Editing an antibody against the strand edge of an RNA-binding protein

The surface covered by the binder is a group of β-strands and adjoining loops, where charged side chains mix with exposed nonpolar ones. It belongs to an RNA-binding protein from Actinomycetota, possibly a single domain of it. The binder is an antibody Fv, with its heavy chain (HC) and light chain (LC) each numbered sequentially. All structures and outcomes here come from prediction, and none from measurement.

Target: MCEAVVFLNRGGELERIMDDVVELKPEGDKLLLVDVFGEQKLVSARISEVELMDHRVVLSETGEG

Starting design: VH: EVQLVESGGSVVQPGRALRLSCAASGITSRDYGLYWVRQAPGKGLEWLGVINLARGDTYYADSVKGRFTISRDNSKNTLYLQMNSLRIEDTAVYYCAKAPVIDPDTGDVDTVWGQGTTVTVSS VL: QSVLTQPRSVSGSPGQSVTISCTGTSSNIGYYNYVSWYQQHPGKAPKFMIYDVSKRPSGVPDRFSGSKSGNTASLIISGLQAEDEADYYCSSLAENYQRVFGGGTQLTVL

The two are predicted to dock like this:
């Protein structure tokens, strides 16, 4: 199983925003998340943690000054 | 703008095979997922499966696994649903639909459904 | 039989509110935050009304809202209008790369 669960950190609180994610890639000033079904989310975030053995990625918002 | 048009629906006998097509236009990336969903007369929606166009991976509903196959042509502008060993309960309108592209910041959701093609399986 | 359970029909008067329930299990609605709601008028393809449990696409009126608690998701339609008369379907991601739908709810506006 190579898919990851992606969380977004909003000021210290984690929100689970996408399951079964197989790609994270830059898209302009955002990240594009793509799941196994090809569903996509464009998020204003940066990668803060990648926990490969736990299949878990944590993002932090970029739009916060 | 992405547009999806299904074709190939017809009346067939049980045990026969049929191939449906989904012609896609306006696709500018291989990142799209394309779904097949059906709706039997007077019944609800049933997800049948998906192909991830960027990766080529396919996934199928348990109810059709082994009988239905999703594939694409070399240009990747046409998706196929090959249906083998058709049964009367496969009678339905068959839709293809694009997986959503969501921008939570703006609320923009890019999703598309075709108009459907009708398959009738009867003796 | 549909994996997710919805009431067969609901009704309401113009201006009132209705709630459509969608009950699944801990391996779909109870686990994933991937609940969607679709509106389908007769002879038309479904229209996407709610994604990720509670979020509205642009252009969907704010009188449509969604929520979930445990294994049950809800679509709430306030300020009913005649055009809301349609079939409504919930959908969720499920384990083992499945996507599942409810059986649909016919909304009548009386």
């Amino acid at each position: 199983m190579c898919e990851a669960v992606v969380f977004l950190n909003r000021g210290g609180e984690l929100e689970r925003i996408m399951d079964d994610v197989v790609e994270l890639k830059p898209e302009g000033d955002k990240l594009l998340l793509v799941d196994v079904f090809g569903e996509q989310k464009l998020v204003s975030a940066r990668i803060s943690e990648v926990e490969l053995m736990d299949h878990r990625v944590v993002l932090s918002e970029t739009g916060e000054g | 703008e992405v547009q999806l048009v299904e074709s190939g629906g017809s009346v067939v006998q049980p045990g026969r095979a049929l191939r449906l097509s989904c012609a896609a236009s306006g696709i500018t990336s291989r990142d799209y997922g394309l779904y097949w969903v059906r709706q039997a007369p007077g019944k609800g929606l049933e997800w049948l499966g998906v192909i991830n166009l960027a990766r080529g991976d396919t996934y199928y509903a348990d109810s059709v696994k082994g009988r239905f196959t999703i594939s694409r042509d070399n240009s990747k502008n046409t998706l196929y649903l090959q249906m083998n060993s058709l049964r009367i309960e496969d009678t339905a309108v068959y839709y293809c639909a694009k997986a959503p592209v969501i921008d939570p910041d703006t609320g923009d959701v890019d999703t598309v459904w075709g108009q459907g093609t009708t398959v009738t399986v009867s003796s | 039989q549909s994996v997710l359970t919805q009431p067969r029909s609901v009704s309401g008067s113009p201006g009132q509110s209705v709630t459509i329930s969608c009950t699944g299990t801990s391996s779909n609605i109870g686990y994933y935050n991937y609940v969607s709601w679709y509106q389908q008028h007769p002879g038309k393809a479904p229209k996407f009304m709610i994604y990720d449990v509670s979020k509205r696409p642009s252009g969907v009126p704010d009188r449509f809202s969604g929520s979930k608690s445990g294994n049950t998701a809800s679509l709430i339609i306030s300020g009913l209008q005649a055009e809301d008369e349609a079939d409504y379907y919930c959908s969720s991601l499920a384990e083992n790369y499945q996507r599942v739908f409810g059986g649909g709810t016919q909304l009548t506006v009386l």

At the start, CDR-H3 pairs its backbone with target Gln40 and Leu42, CDR-L1 lies along target Arg16 to Asp19, and both chains surround target Phe37. Each trial is made on the best design so far, called the template, and compared with it.

The first trial puts isoleucine in place of HC Ser29, leucine in place of LC Asn33 and alanine in place of LC Arg99. There is reason to expect stronger binding, and the variant becomes the template. In CDR-L1, where asparagine only grazes target Arg16, leucine rests against target Ile17 and forms a backbone hydrogen bond to Asp19. The alanine, in CDR-L3, trades a salt bridge with target Glu39 for contact with Phe37, while HC position 29 has no steady contact either way. Added nonpolar packing may explain the gain, but no edit is isolated.

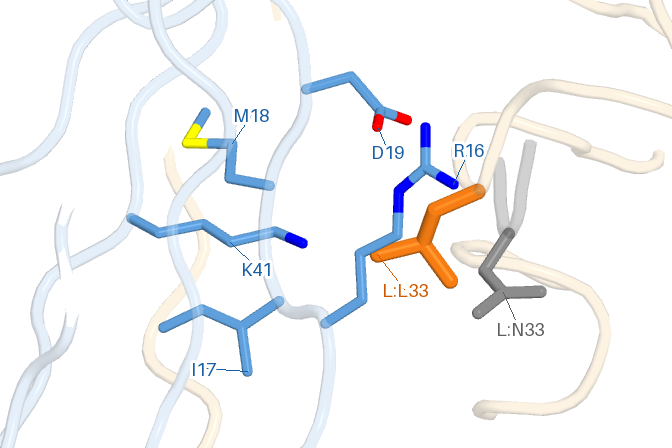
Leucine (orange) in place of LC Asn33 (gray), with target Arg16, Ile17, Met18 and Asp19 (blue). Only one of the repeated predictions is pictured each time, with dashes for its possible hydrogen bonds; the text goes by what most predictions agree on, which may be fewer bonds.

The second trial puts aspartate in place of HC Val101, in CDR-H3. This variant is predicted to bind less avidly than the template. Both side chains lie against target Gln40, so the contacts do not explain the loss. Valine's nonpolar, β-branched side chain may better suit a position between two strand-pairing residues.

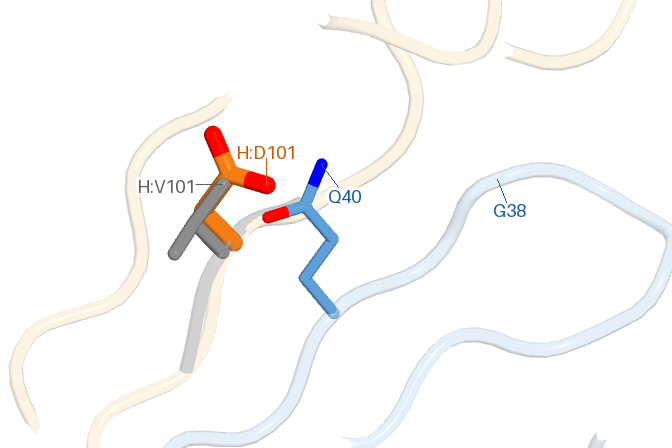
Aspartate in place of HC Val101, with target Gly38 and Gln40.

The third trial puts serine in place of HC Asp31, tyrosine in place of HC Gly33 and phenylalanine in place of HC Ile102. In the model, these edits render the binder far less sticky. In CDR-H1, serine loses a backbone hydrogen bond to target Gln40, and tyrosine reaches target Glu23 and Val34 where glycine skims Phe37 and Gly38. Phenylalanine keeps isoleucine's contacts. Despite some new contacts elsewhere, CDR-H2 loses its hold on target Val34 and Asp35, which suggests crowding without singling out an edit.

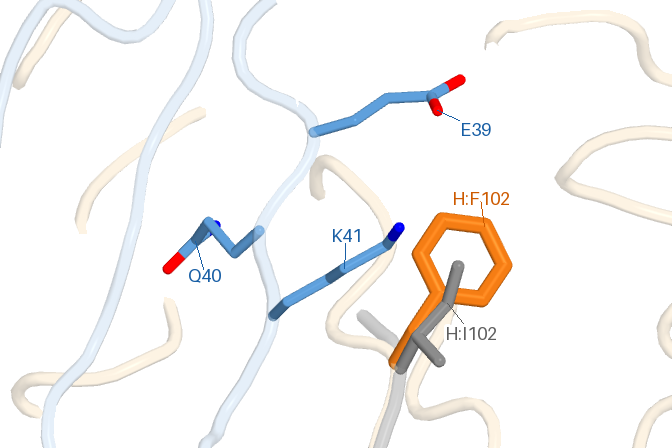
Phenylalanine in place of HC Ile102, with target Glu39, Gln40 and Lys41.

The fourth trial puts histidine in place of HC Val101, tyrosine in place of LC Asp52 and arginine in place of LC Tyr97. There is reason to expect much weaker binding. The variant cannot be placed reliably on the target, so its contacts are unknown. Removing the aspartate rules out the CDR-L2 salt bridge to target Lys41, but any of the edits could contribute.

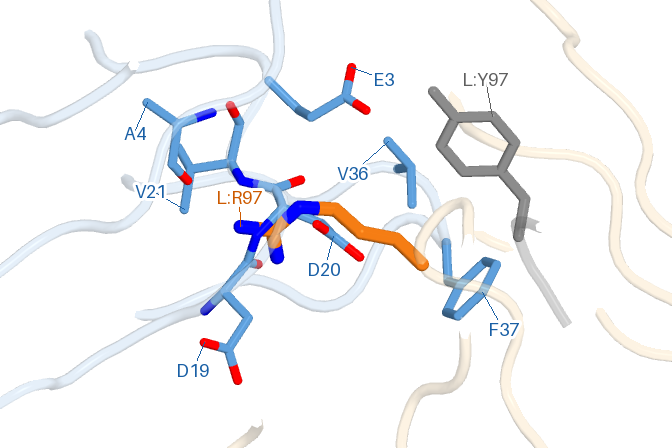
Arginine in place of LC Tyr97, laid onto the template's pose, with target Glu3, Val36 and Phe37.

The fifth trial puts serine in place of HC Val101. The variant is expected to bind far less avidly than the template. Valine leans on target Gln40, whereas serine yields no trustworthy arrangement of the complex. Since serine is neutral, charge alone seems unable to account for this position's sensitivity.

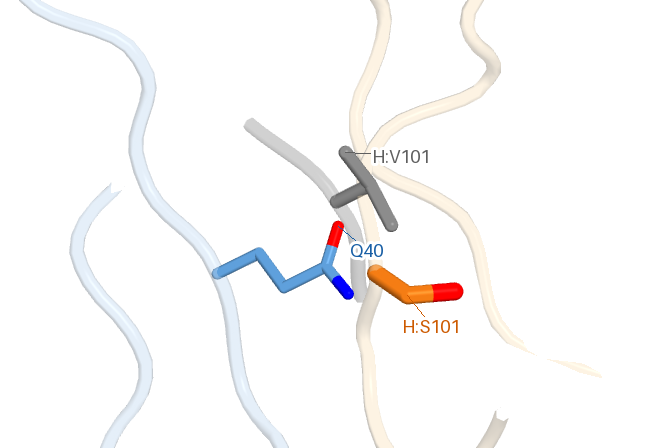
Serine in place of HC Val101, with target Gln40.

The sixth trial puts serine in place of HC Val50, asparagine in place of HC Asp105 and lysine in place of LC Tyr32. As modelled, the binder is about as sticky as before, and the template stands. Serine loosens the contact with target Phe37, and asparagine gives up a salt bridge to target Lys30 and a hydrogen bond to Ser44. Lysine exchanges contact with target Asp19 for a salt bridge to Asp20, which may offset those losses.

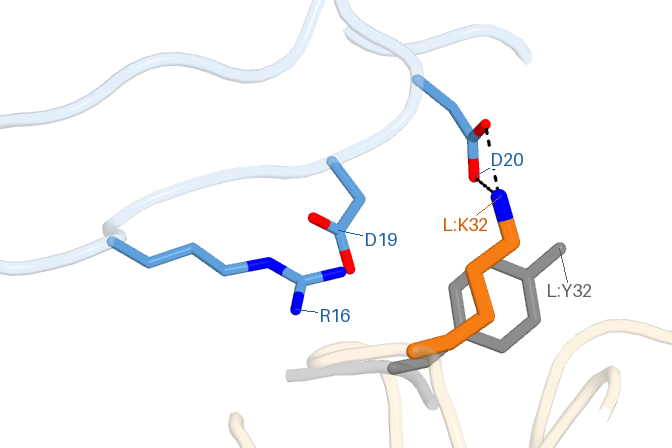
Lysine in place of LC Tyr32, with target Arg16, Asp19 and Asp20.

The seventh trial puts glutamate in place of HC Val101. There is reason to expect that this edit makes binding much weaker. Glutamate only brushes target Gln40, against which valine sits closely. Like aspartate and serine, it is polar and lacks β-branching, so it may support the paired strand poorly.

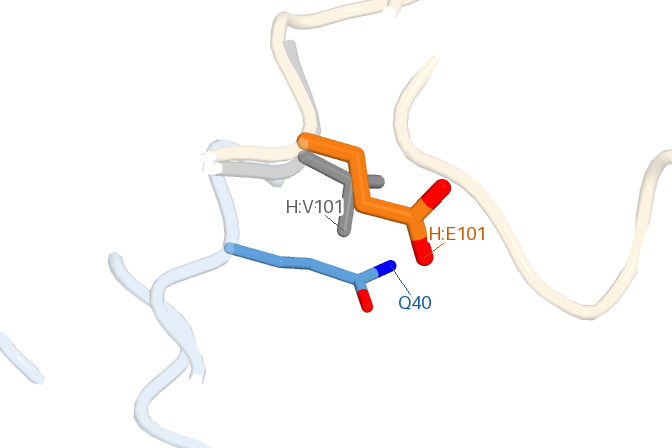
Glutamate in place of HC Val101, with target Gln40.

The eighth trial puts serine in place of LC Tyr34, in CDR-L1. The variant is predicted to bind more avidly and becomes the template. Tyrosine presses against target Glu39, while serine makes only light contact with it and Asp19, and HC Pro100 regains the contact with target Glu39 lost in the first trial. Removing the ring may leave room for a better fit around this glutamate.

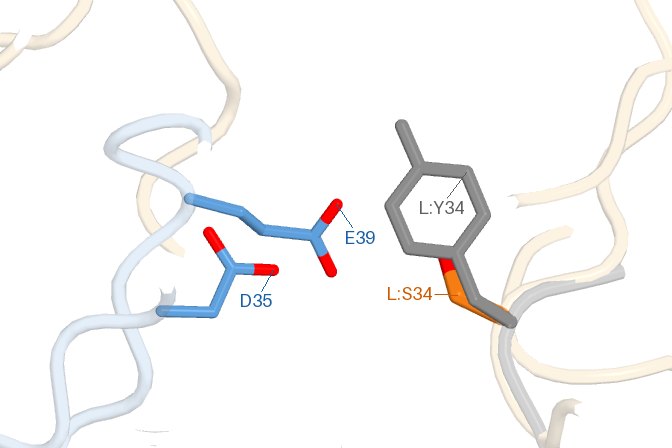
Serine in place of LC Tyr34, with target Asp35 and Glu39.

The ninth trial puts alanine in place of LC Leu93, in CDR-L3. In the prediction, the edit leaves the binder about equally sticky, and it is not kept. Both side chains meet target Phe37, so leucine's extra bulk appears dispensable.

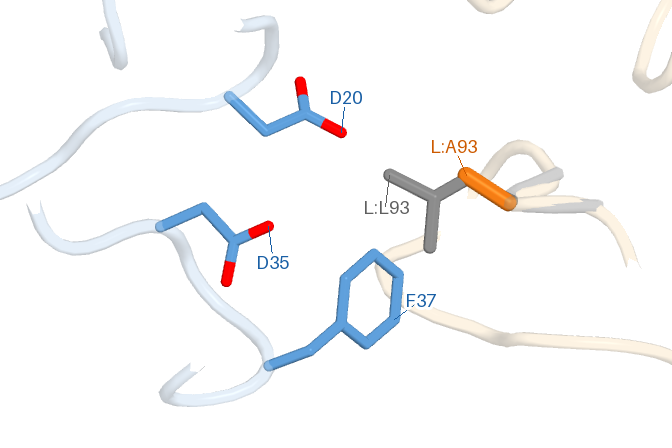
Alanine in place of LC Leu93, with target Asp20, Asp35 and Phe37.

The tenth trial puts lysine in place of LC Tyr97, in the same loop. There is reason to expect neither stronger nor weaker binding, and tyrosine stays. Tyrosine lies across target Glu3 and Val36 and hydrogen bonds to the former, whereas lysine forms a salt bridge with that glutamate. The charge pair seems to compensate for the lost ring.

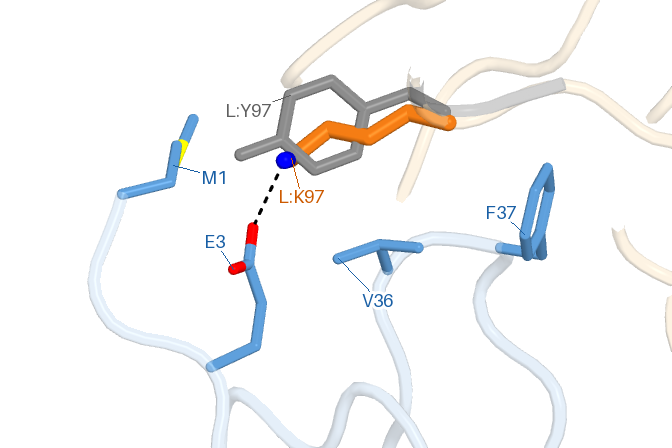
Lysine in place of LC Tyr97, with target Glu3, Val36 and Phe37.

The eleventh trial puts isoleucine in place of HC Pro104, in CDR-H3. The variant is expected to bind more avidly and becomes the template. Proline contacts only target Val43, whereas isoleucine nestles among target Ile17, Lys41 and Val43 and hydrogen bonds backbone to backbone with Leu42. Neighbouring HC Asp105 also gains contacts with target Val43 and Ser44. Proline lacks an amide hydrogen, so the edit plausibly helps by extending the strand pairing as well as covering a nonpolar patch.

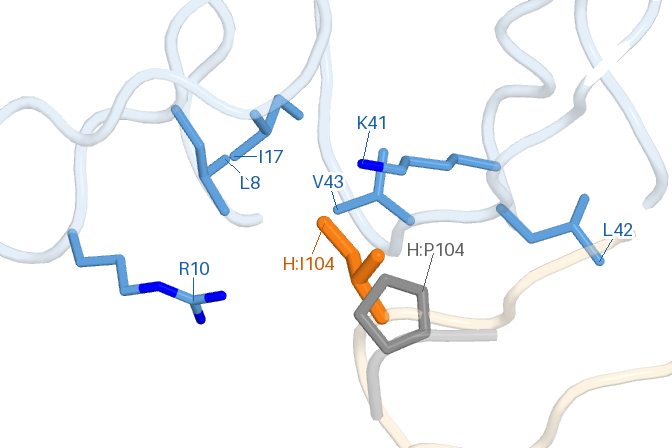
Isoleucine in place of HC Pro104, with target Ile17, Lys41, Leu42 and Val43.

The twelfth trial puts arginine in place of HC Ala99, near the base of CDR-H3. The modelled binder is no more or less sticky, and alanine stays. Alanine sits against target Glu39, while arginine forms a salt bridge with it and touches Gly38. HC Pro100 loses its contact with the same glutamate, perhaps cancelling the benefit.

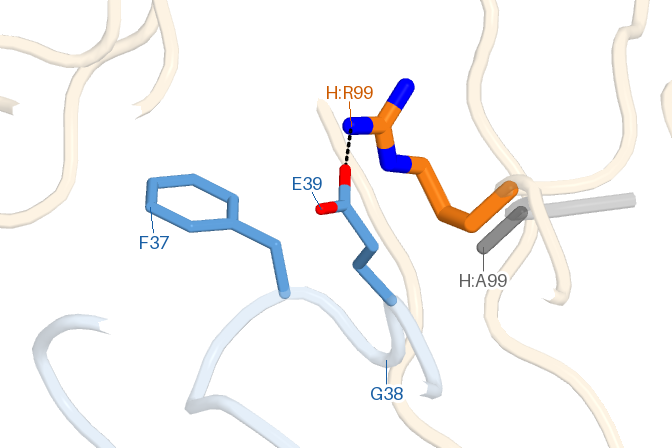
Arginine in place of HC Ala99, with target Phe37, Gly38 and Glu39.

The thirteenth trial puts proline in place of HC Ile104, asparagine in place of LC Leu33 and tyrosine in place of LC Ser34. There is reason to expect much weaker binding. Proline forfeits the backbone bond to target Leu42, and neither it nor asparagine covers target Ile17. Tyrosine meets target Met18 and Asp19 but lacks the hydrogen bond to Glu39 that serine makes in the current template. The loss agrees with the earlier gains, though each edit's share is unknown.

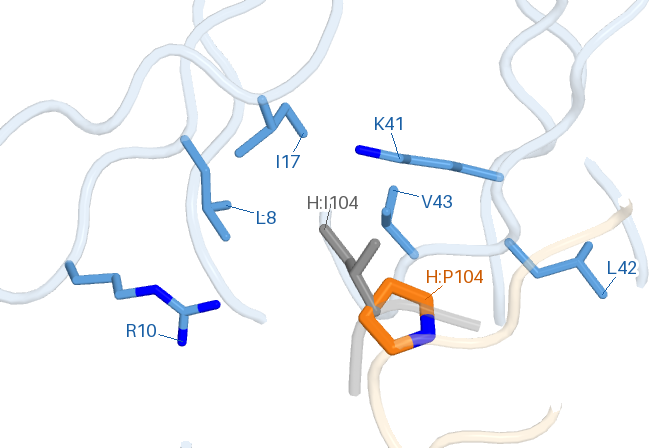
Proline in place of HC Ile104, with target Ile17, Lys41, Leu42 and Val43.

The fourteenth trial puts leucine in place of HC Ile104, methionine in place of LC Leu93 and phenylalanine in place of LC Tyr97. The variant is predicted to bind about as well as the template, which is retained. Leucine reproduces isoleucine's contacts, methionine still meets target Phe37, and phenylalanine covers target Glu3 and Val36 without tyrosine's hydrogen bond. These sites appear to accept similar nonpolar shapes.

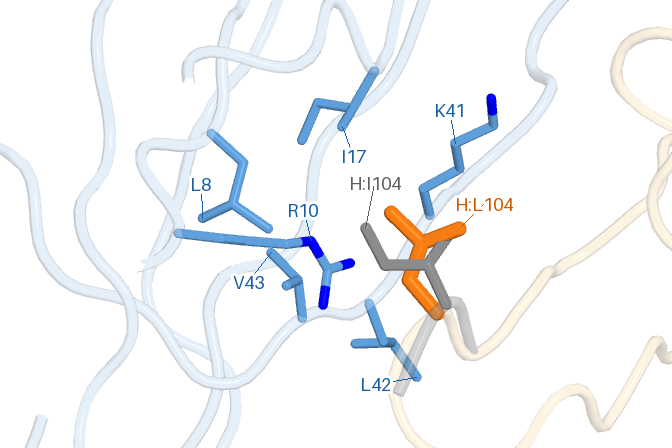
Leucine in place of HC Ile104, with target Ile17, Lys41, Leu42 and Val43.

The fifteenth trial puts proline in place of HC Ile104, asparagine in place of LC Leu33 and lysine in place of LC Tyr97. In the model, these edits render the binder far less sticky. Proline again keeps only target Val43, and asparagine retains the backbone bond to target Asp19 but loses contact with Arg16 and Ile17. Lysine pairs with target Glu3 and makes little difference on its own, so the two reversions are the probable cause.

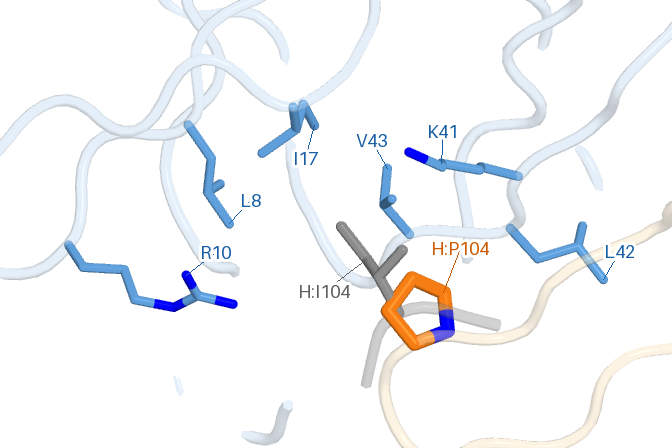
Proline in place of HC Ile104, with target Ile17, Lys41, Leu42 and Val43.

The best design overall comes from the eleventh trial and carries HC Ile29 and Ile104 with LC Leu33, Ser34 and Ala99. It is predicted to bind far better than the starting design, and its interface is modelled with confidence.

Final design: VH: EVQLVESGGSVVQPGRALRLSCAASGITIRDYGLYWVRQAPGKGLEWLGVINLARGDTYYADSVKGRFTISRDNSKNTLYLQMNSLRIEDTAVYYCAKAPVIDIDTGDVDTVWGQGTTVTVSS VL: QSVLTQPRSVSGSPGQSVTISCTGTSSNIGYYLSVSWYQQHPGKAPKFMIYDVSKRPSGVPDRFSGSKSGNTASLIISGLQAEDEADYYCSSLAENYQAVFGGGTQLTVL

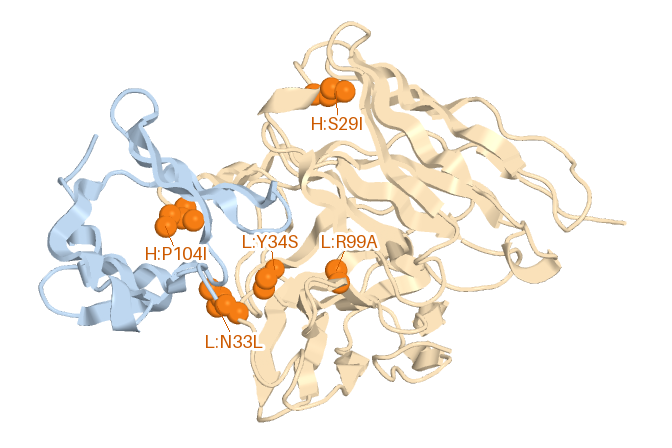
The final complex, with the target pale blue, the binder pale orange and side chains that differ from the start as orange spheres.

The predictions favor a binder whose CDR-H3 pairs with target Gln40 and Leu42 through the backbone of HC positions 100, 102 and 104. They favor valine at HC 101 and isoleucine or leucine at HC 104, with target Ile17 also covered by leucine at LC 33, although that residue is never tested alone. Beside target Glu39, a small serine at LC 34 is preferred to tyrosine. HC Trp47, HC Val50 and LC Leu93 give target Phe37 nonpolar surroundings, with latitude in size at LC 93, and LC 97 accepts a ring or a lysine. Binder aspartates meet target Lys30 and Lys41, but an added salt bridge to Glu3 or Glu39 brings no predicted gain. The main things to avoid are polar replacements at HC 101 and a proline at HC 104 that cuts the strand pairing short.